Substitutions in a nanobody against the regulatory protein ArsR

The surface that this nanobody covers on ArsR, a regulatory protein from Rhodomicrobium, runs from the end of one helix, across neighboring strands and loops, to the side of another helix. It mixes charged and polar side chains with small nonpolar patches.

The target sequence: MGKLDRTGGPKTDVAAGRGPVQAANMLRALANPHRLQILRLLDQAPHTVMDLCERLSLRQSLASQHLARLRLDGIVAAERQGHHVLYSLSNARARAILDILDVERPASPGSTRRGRAAEALDSRA

The starting nanobody: EVQLVESGGGVVQPGGSLRLSCAASGFIFSPAYNYWYRQAAGIERELIASIGHRGHTRYVDSVKGRFTISRDNSENTMYLQMNSLRAEDTGLYYCTANVFKGLDSPNSAKLYWGQGTLVTVSS

Structure prediction before any mutation:
Amino acid sequence: MGKLDRTGGPKTDVAAGRGPVQAANMLRALANPHRLQILRLLDQAPHTVMDLCERLSLRQSLASQHLARLRLDGIVAAERQGHHVLYSLSNARARAILDILDVERPASPGSTRRGRAAEALDSRA
Amino acid sequence: EVQLVESGGGVVQPGGSLRLSCAASGFIFSPAYNYWYRQAAGIERELIASIGHRGHTRYVDSVKGRFTISRDNSENTMYLQMNSLRAEDTGLYYCTANVFKGLDSPNSAKLYWGQGTLVTVSS
């Protein structure tokens, strides 16, 4: 039932999202500090909304709004696991942009709230 | 079709060691993210270790220093070395993979789960 797009038509090369409009839409979806923080965590592992709220000190309604935006734009996917939903990064282009922007720079001491986020940074083995 | 199969679970005394394996078929591990979850009876699954596509590892505090996640891309196999096992480590252990299927398509990655392997630490 939900295997077709809204038009019911087959996917084409245009659906690959190649023009300058589609590139600008991708950049707009990423142009928010909370969404970038969310995506950096999802690049490490799947998270629930509650996981993201705790790690980023975000209210649930705000985190949910950002996740809904990222899901609508095809940047994250959601999968039901029992009583909760796991979000994961689902767009290779977004992953490549994140790699360019921030992957090699560790968080500065004292730049994050103490707690789960600080513990995650200290969990290297 | 992507499949993940865990092995290496068993019964061990406290302080003992086990090595879990997760063999993948239907894809190559190197572009994927891999995770270990565990589930004790009556409790929700918890993420305990992860290894990203670049090889960076993360652990929850309860296993840090005792467990090591690793990956052998030539064997399409992920491992969890578990040392200094405790009774609270008893549970069903699952491997997962987040595998990207396309570059620019929405929902271009999928999270796959194994069926689990049982670890029992009994005194």
């Amino acid at each position: 039932m939900g295997k077709l797009d809204r038009t019911g038509g087959p996917k084409t090369d245009v659906a690959a999202g190649r023009g300058p409009v589609q590139a600008a839409n991708m950049l707009r979806a990423l142009a928010n500090p909370h969404r970038l923080q969310i995506l950096r965590l999802l690049d490490q592992a799947p998270h629930t909304v509650m996981d993201l709220c705790e790690r980023l000190s975000l209210r649930q309604s705000l985190a949910s709004q950002h996740l809904a935006r990222l899901r609508l734009d095809g940047i994250v996917a959601a999968e039901r696991q029992g009583h909760h939903v796991l979000y994961s990064l689902s767009n290779a282009r977004a992953r490549a942009i994140l790699d360019i922007l921030d992957v090699e720079r560790p968080a500065s001491p004292g730049s994050t709230r103490r707690g789960r986020a600080a513990e995650a940074l200290d969990s290297r083995a | 079709e992507v499949q993940l199969v865990e092995s290496g679970g068993g019964v061990v005394q406290p302080g003992g060691s086990l090595r879990l394996s997760c063999a993948a078929s239907g894809f190559i591990f190197s572009p994927a993210y891999n995770y270990w979850y565990r589930q004790a009876a009556g409790i929700e699954r918890e993420l305990i270790a992860s290894i990203g596509h670049r090889g960076h590892t993360r652990y929850v505090d309860s296993v840090k220093g005792r467990f090591t996640i690793s990956r052998d891309n030539s064997e399409n196999t992920m491992y969890l070395q578990m040392n200094s096992l405790r009774a609270e480590d008893t549970g069903l252990y699952y491997c997962t993979a987040n595998v990207f299927k396309g570059l620019d398509s929405p929902n271009s990655a999928k999270l796959y789960w194994g069926q689990g392997t049982l670890v029992t630490v009994s005194s």

All structures and binding changes described here came from computational modelling of the interface, and none was measured. Residues are numbered sequentially along each chain, without an antibody numbering scheme. Each design made one substitution in the running best and was compared with it, beginning with the starting nanobody.

H53W, in the binder's CDR2 loop, was expected to hurt binding. Neither the starting nanobody with His53 nor the version with the larger tryptophan could be placed reliably on the target, so contacts could not explain the difference. His53 stayed.

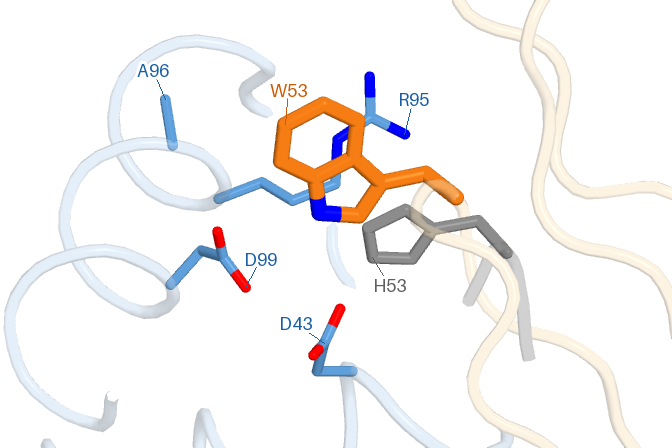
H53W near target Asp43, Arg95, Ala96 and Asp99, with the old side chain in gray, the new one in orange and target residues in blue. Here and below, any dashes link polar atoms that lie close in one sampled model; the discussion ignores those that don't recur across predictions.

With S108Q in CDR3, predicted binding was essentially unchanged. Glutamine offers a longer polar side chain than serine, but the nanobody's position remained uncertain with either. The starting sequence continued as the running best.

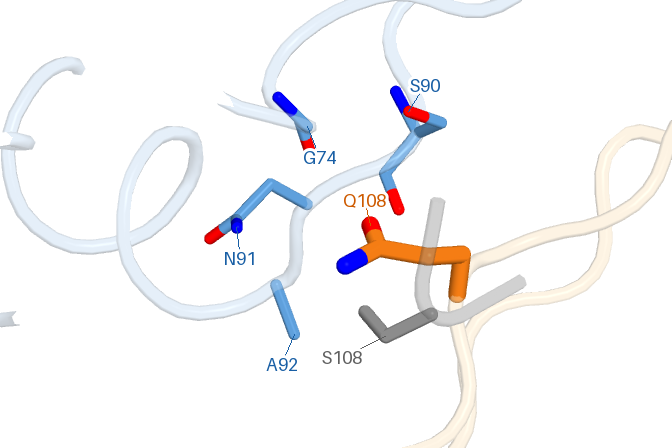
S108Q with target Gly74, Ser90, Asn91 and Ala92.

P31L, in CDR1, improved predicted binding. The nanobody now took up a defined position, with the backbone of its Leu31 hydrogen bonded to target Arg95. Proline restricts a loop's shape and lacks a backbone amide hydrogen, so its removal may have mattered more than the arrival of leucine. This design became the running best.

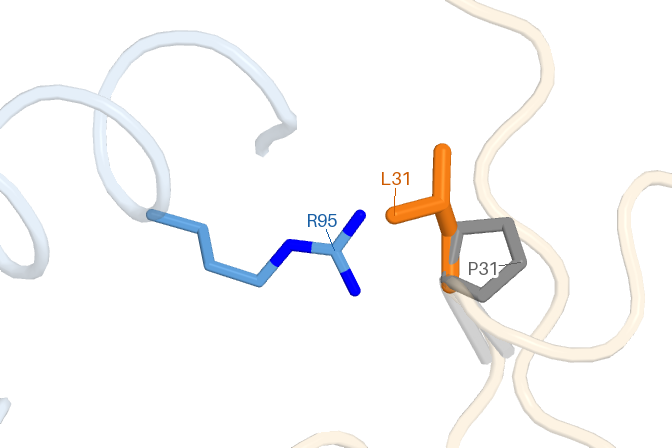
P31L beside target Arg95, with the old binder laid onto the new pose.

The design carrying K101Y in CDR3 was expected to be a much weaker binder. Lys101 had made no consistent contact with the target, yet with tyrosine there the complex became uncertain. The contacts did not explain the loss, and lysine was retained.

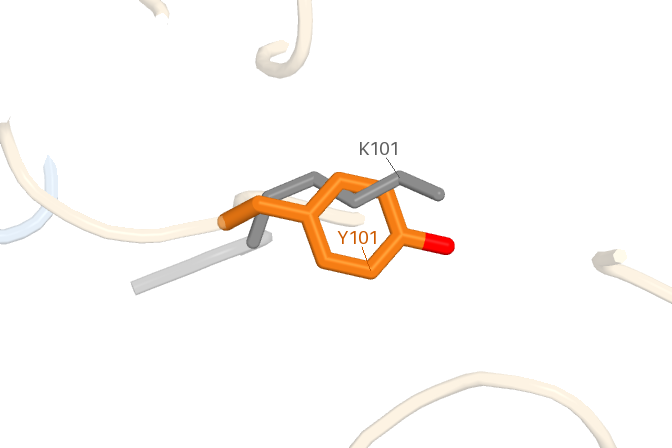
K101Y laid onto the earlier pose, with no target residue close enough to draw.

Predicted affinity was far lower after H56R in CDR2. The binder's His56 had rested against target Gln44, whereas the arginine version had no reliable placement. A longer, positively charged side chain may have been hard to accommodate in the nanobody as it then stood. The substitution was dropped.

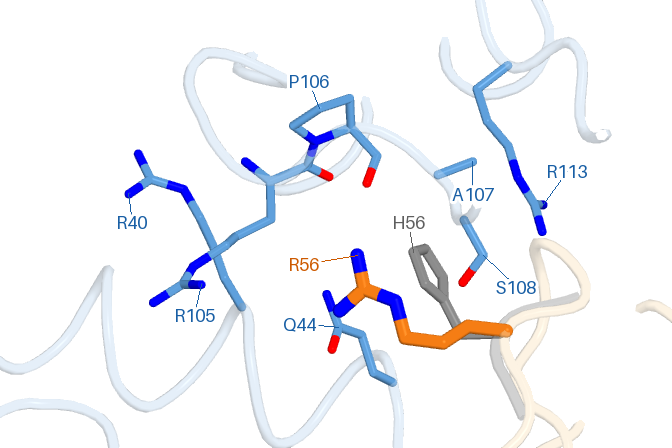
H56R laid onto the earlier pose, near target residues including Arg40, Gln44, Arg105 and Pro106.

Y33K, in CDR1, underperformed by a wide margin in silico. The binder's Tyr33 had hydrogen bonded to target Asp43 while lying against both Asp43 and Arg95. With lysine, no dependable arrangement emerged. Lysine could in principle pair with the aspartate, but it lacks the flat ring and would bring positive charge near the arginine, which probably made tyrosine the better match. Tyr33 was kept.

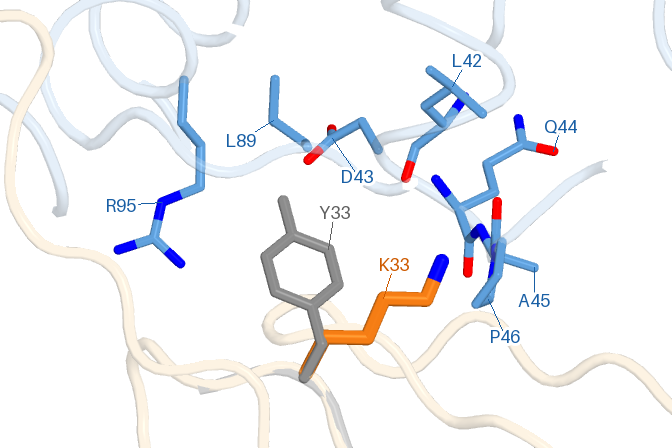
Y33K laid onto the earlier pose, among target residues including Asp43, Leu89 and Arg95.

In CDR3, F100S sharply reduced predicted binding. The ring of Phe100 had nestled against target Leu89, Ser90, Asn91, Ala92 and Arg95, where a strand leads through a loop into a helix. The serine design could not be positioned with confidence, plausibly because so small and polar a side chain left that patch uncovered. Phenylalanine remained.

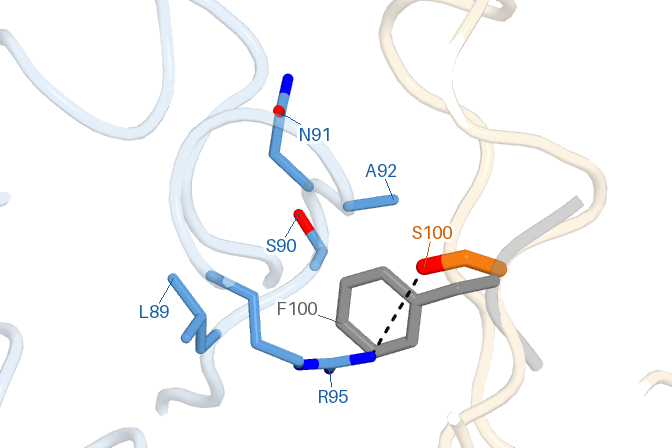
F100S with target Leu89, Ser90, Asn91, Ala92 and Arg95.

S50W, in CDR2, was expected to hurt considerably. The binder's Ser50 had only grazed target Gln44, Ala45 and Pro46, and tryptophan left the binding arrangement unresolved. Light contact need not mean spare room, and the bulky ring system probably did not fit beside this helix end. The running best still carried P31L alone.

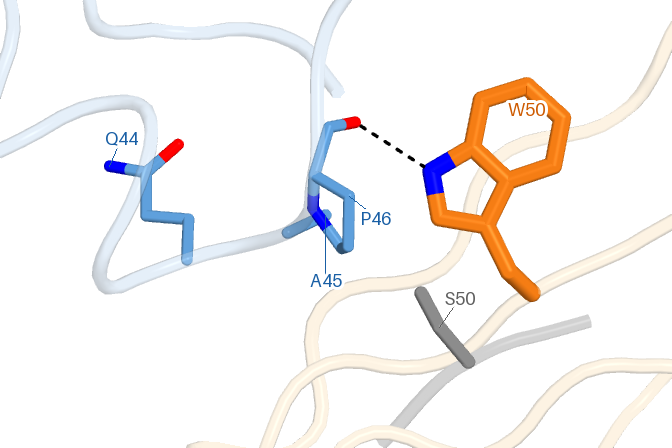
S50W beside target Gln44, Ala45 and Pro46.

L31N, back in CDR1, gave higher predicted affinity. Leu31 had engaged target Arg95 only through its own backbone. Asn31 preserved that hydrogen bond and also bonded to the arginine through its side chain, whose amide oxygen is a natural acceptor. This gain seemed to outweigh the loss of a hydrogen bond from binder Ser108 to the backbone of target Ala92. Asn31 was carried forward.

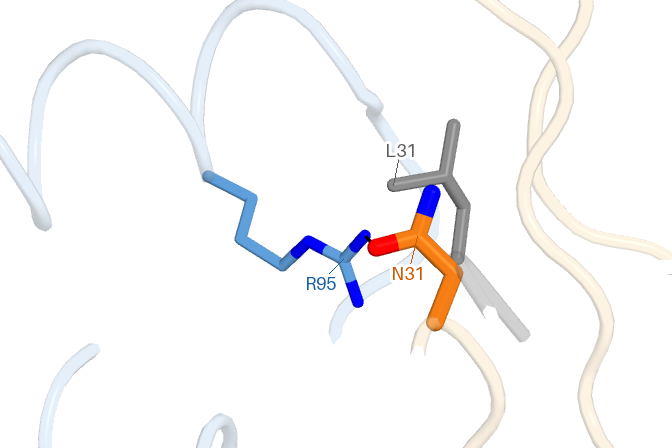
L31N next to target Arg95.

R54K in CDR2 left predicted binding about the same. Both side chains formed a salt bridge with target Asp99, and lysine also lay against it, suggesting that the positive charge mattered more than the group carrying it. Elsewhere, binder Glu44 lost a hydrogen bond to the backbone of target Gly82, and binder Leu47 lost contact with target Leu86. With no clear gain, Arg54 stayed.

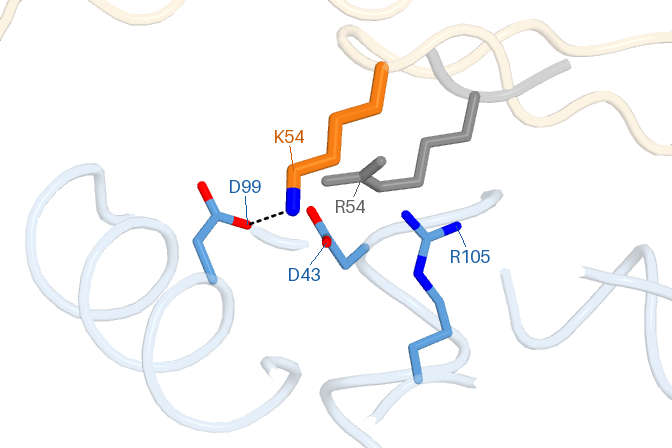
R54K with target Asp43, Asp99 and Arg105.

A much weaker binder was expected from F100Q. The phenylalanine's contacts along target Leu89 to Ala92 and with Arg95 gave way to an ill-defined complex. Glutamine reaches farther than serine, but a flexible polar chain was apparently no replacement for a flat hydrophobic ring. The design was set aside.

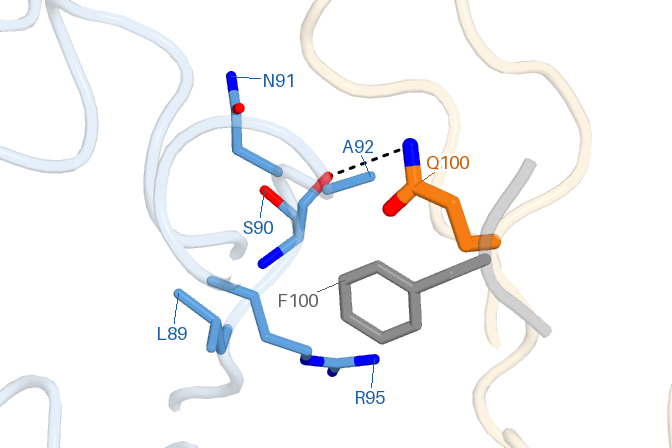
F100Q beside target Leu89, Ser90, Asn91, Ala92 and Arg95.

G52N, in CDR2, outperformed the running best in silico. Gly52, having no side chain, had just brushed target Asp43 and Gln44. Asn52 hydrogen bonded to the backbone of Asp43 and leaned on Gln44. Carbonyls at the end of a helix often lack partners within it, which may be why an amide donor suited this spot. Although binder Asn98 lost its hydrogen bond to the backbone of target Leu89, Asn52 joined Asn31 in the running best.

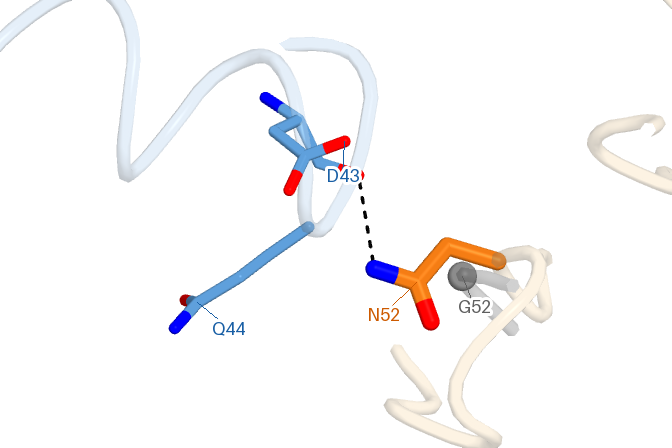
G52N with target Asp43 and Gln44.

Predicted binding fell steeply with S105F in CDR3. Neither serine nor phenylalanine made lasting contact with the target, and binder Leu103 even gained a hydrogen bond from its backbone to target Arg93. These contacts did not account for the decline. Ser105 was retained.

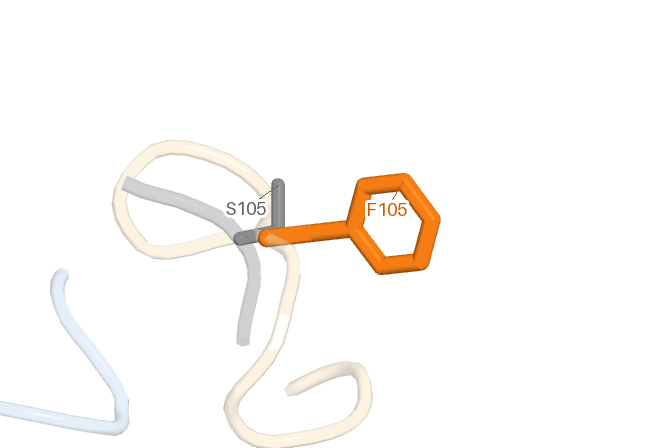
S105F, with no target residue near enough to be shown.

H56R was tried again, now alongside Asn31 and Asn52, and was expected to help. Where His56 had rested against target Gln44, Arg56 hydrogen bonded to that residue through its own backbone and reached target Pro106. The nanobody also shifted. Its Tyr35 met target Ala45, and its Glu44 settled against target His83 and bonded to that residue's backbone. Meanwhile, binder Leu47 left target Pro46 and Leu86, and binder Arg58 left target Ala45.

The same substitution had greatly lowered predicted affinity with Leu31 and Gly52 in place. Nearby Asn52 may have steadied CDR2 enough to accommodate arginine, but positions 31 and 52 had both changed, so neither could be credited alone. Arg56 entered the running best.

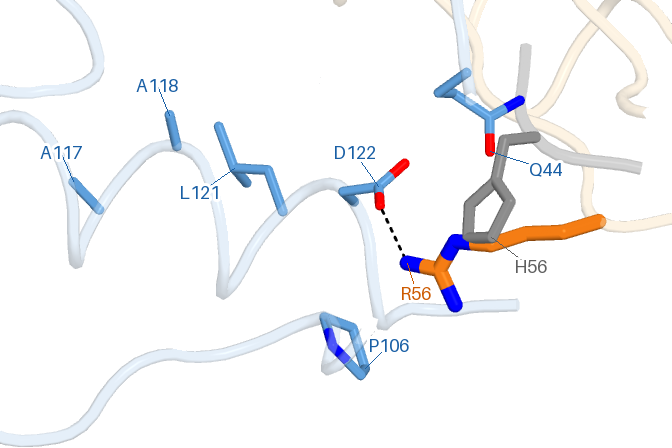
H56R among target residues including Gln44, Pro106, Leu121 and Asp122.

F100Y lowered predicted affinity greatly. Tyr100 still touched target Ala92 and Arg95 but lost the phenylalanine's contacts with Leu89, Ser90 and Asn91. The added hydroxyl may have been too bulky or too polar for the ring to sit as before. Binder Asn52 also lost its bond to the backbone of target Asp43. A new salt bridge from binder Arg56 to target Glu104 and contact between binder Asn107 and target Gly74 did not compensate, and Phe100 stayed.

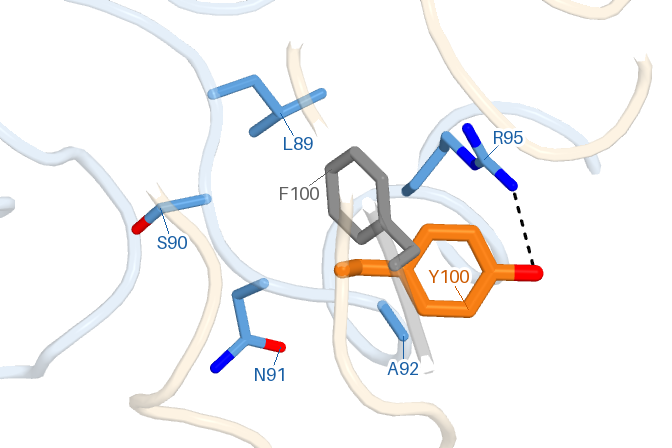
F100Y with target Leu89, Ser90, Asn91, Ala92 and Arg95.

The F100H design underperformed heavily in silico. Phenylalanine had covered the target's patch from Leu89 to Ala92 and Arg95, but with histidine the nanobody's placement became unreliable. Histidine is aromatic, though smaller and more polar, so a ring alone appeared insufficient. The running best did not change.

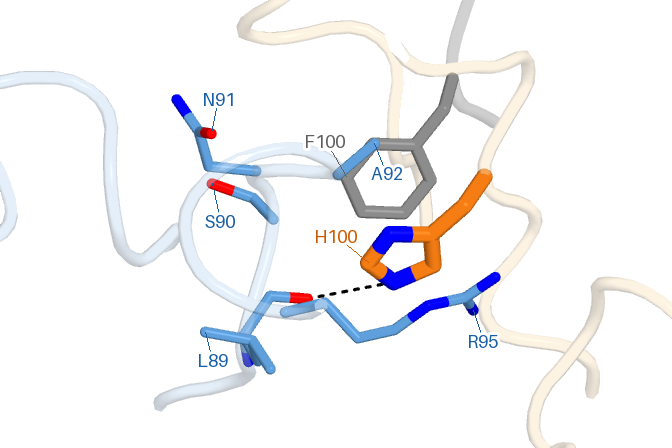
H100 replacing the original side chain in F100H, near target Leu89, Ser90, Asn91, Ala92 and Arg95.

L111N, in CDR3, reduced predicted binding. Leu111 had lain against target Pro46 while its backbone hydrogen bonded to target Glu79. Asn111 made a side-chain hydrogen bond to Glu79 but gave up the proline contact, which probably suited a nonpolar residue better. Binder Leu103 also stopped resting against target Arg93, and binder Trp113 lost its hydrogen bond to target Glu79. Leucine was kept.

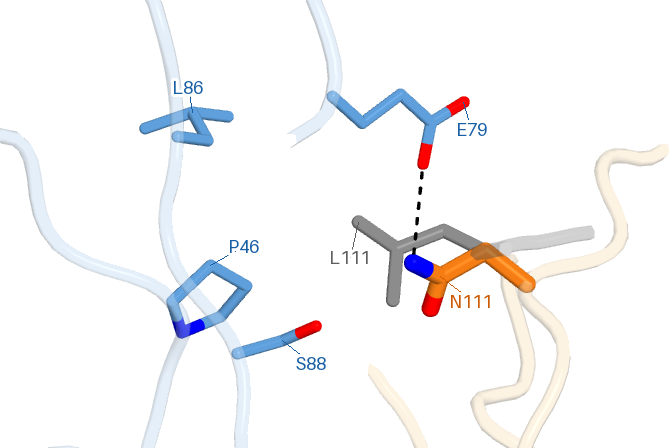
L111N with target Pro46, Glu79, Leu86 and Ser88.

The best design overall combined P31N, reached by way of leucine, with G52N and H56R. It was expected to be a far stronger binder than the starting nanobody, and its interface was predicted with confidence.

Its sequence: EVQLVESGGGVVQPGGSLRLSCAASGFIFSNAYNYWYRQAAGIERELIASINHRGRTRYVDSVKGRFTISRDNSENTMYLQMNSLRAEDTGLYYCTANVFKGLDSPNSAKLYWGQGTLVTVSS

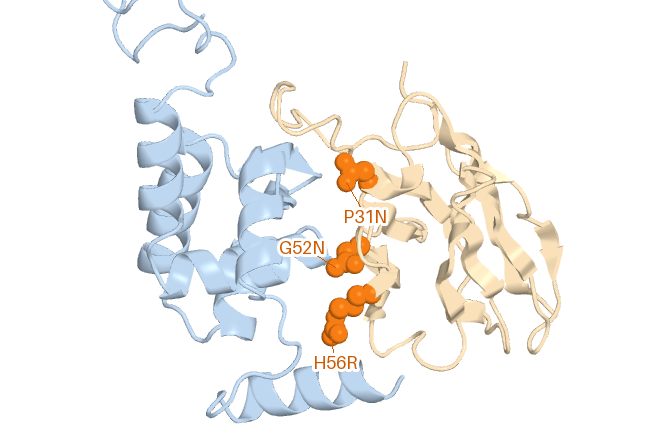
The whole final complex, with the target in pale blue, the binder in pale orange and side chains that differ from the start as orange spheres.

Against this surface of ArsR, the predictions favored aromatic contacts surrounded by hydrogen bonds. The clearest preference was for phenylalanine at binder position 100, covering target Leu89 to Ala92 and Arg95, where serine, glutamine, tyrosine and histidine all fell far short. Tyrosine at position 33, spanning target Asp43 and Arg95, was strongly preferred to lysine. Leucine at position 111 suited target Pro46 better than asparagine did.

Around these, the predictions favored asparagine at binder position 31 for target Arg95, asparagine at 52 for the backbone of target Asp43, and either arginine or lysine at 54 for target Asp99. A small residue suited position 50, where serine ended up hydrogen bonded to target Gln44. Arginine at 56 was favored only in the design that already had both asparagines. The final model also paired binder His53 with target Asp99 and binder Asp104 with target Arg93, though Asp104 was never varied.

The changes to avoid, by these predictions, were added polarity at binder positions 100 and 111, lysine at 33, tryptophan at 50 or 53, and the aromatic replacements tried at 101 and 105, which lowered predicted affinity sharply even though the original residues had no steady contact with the target.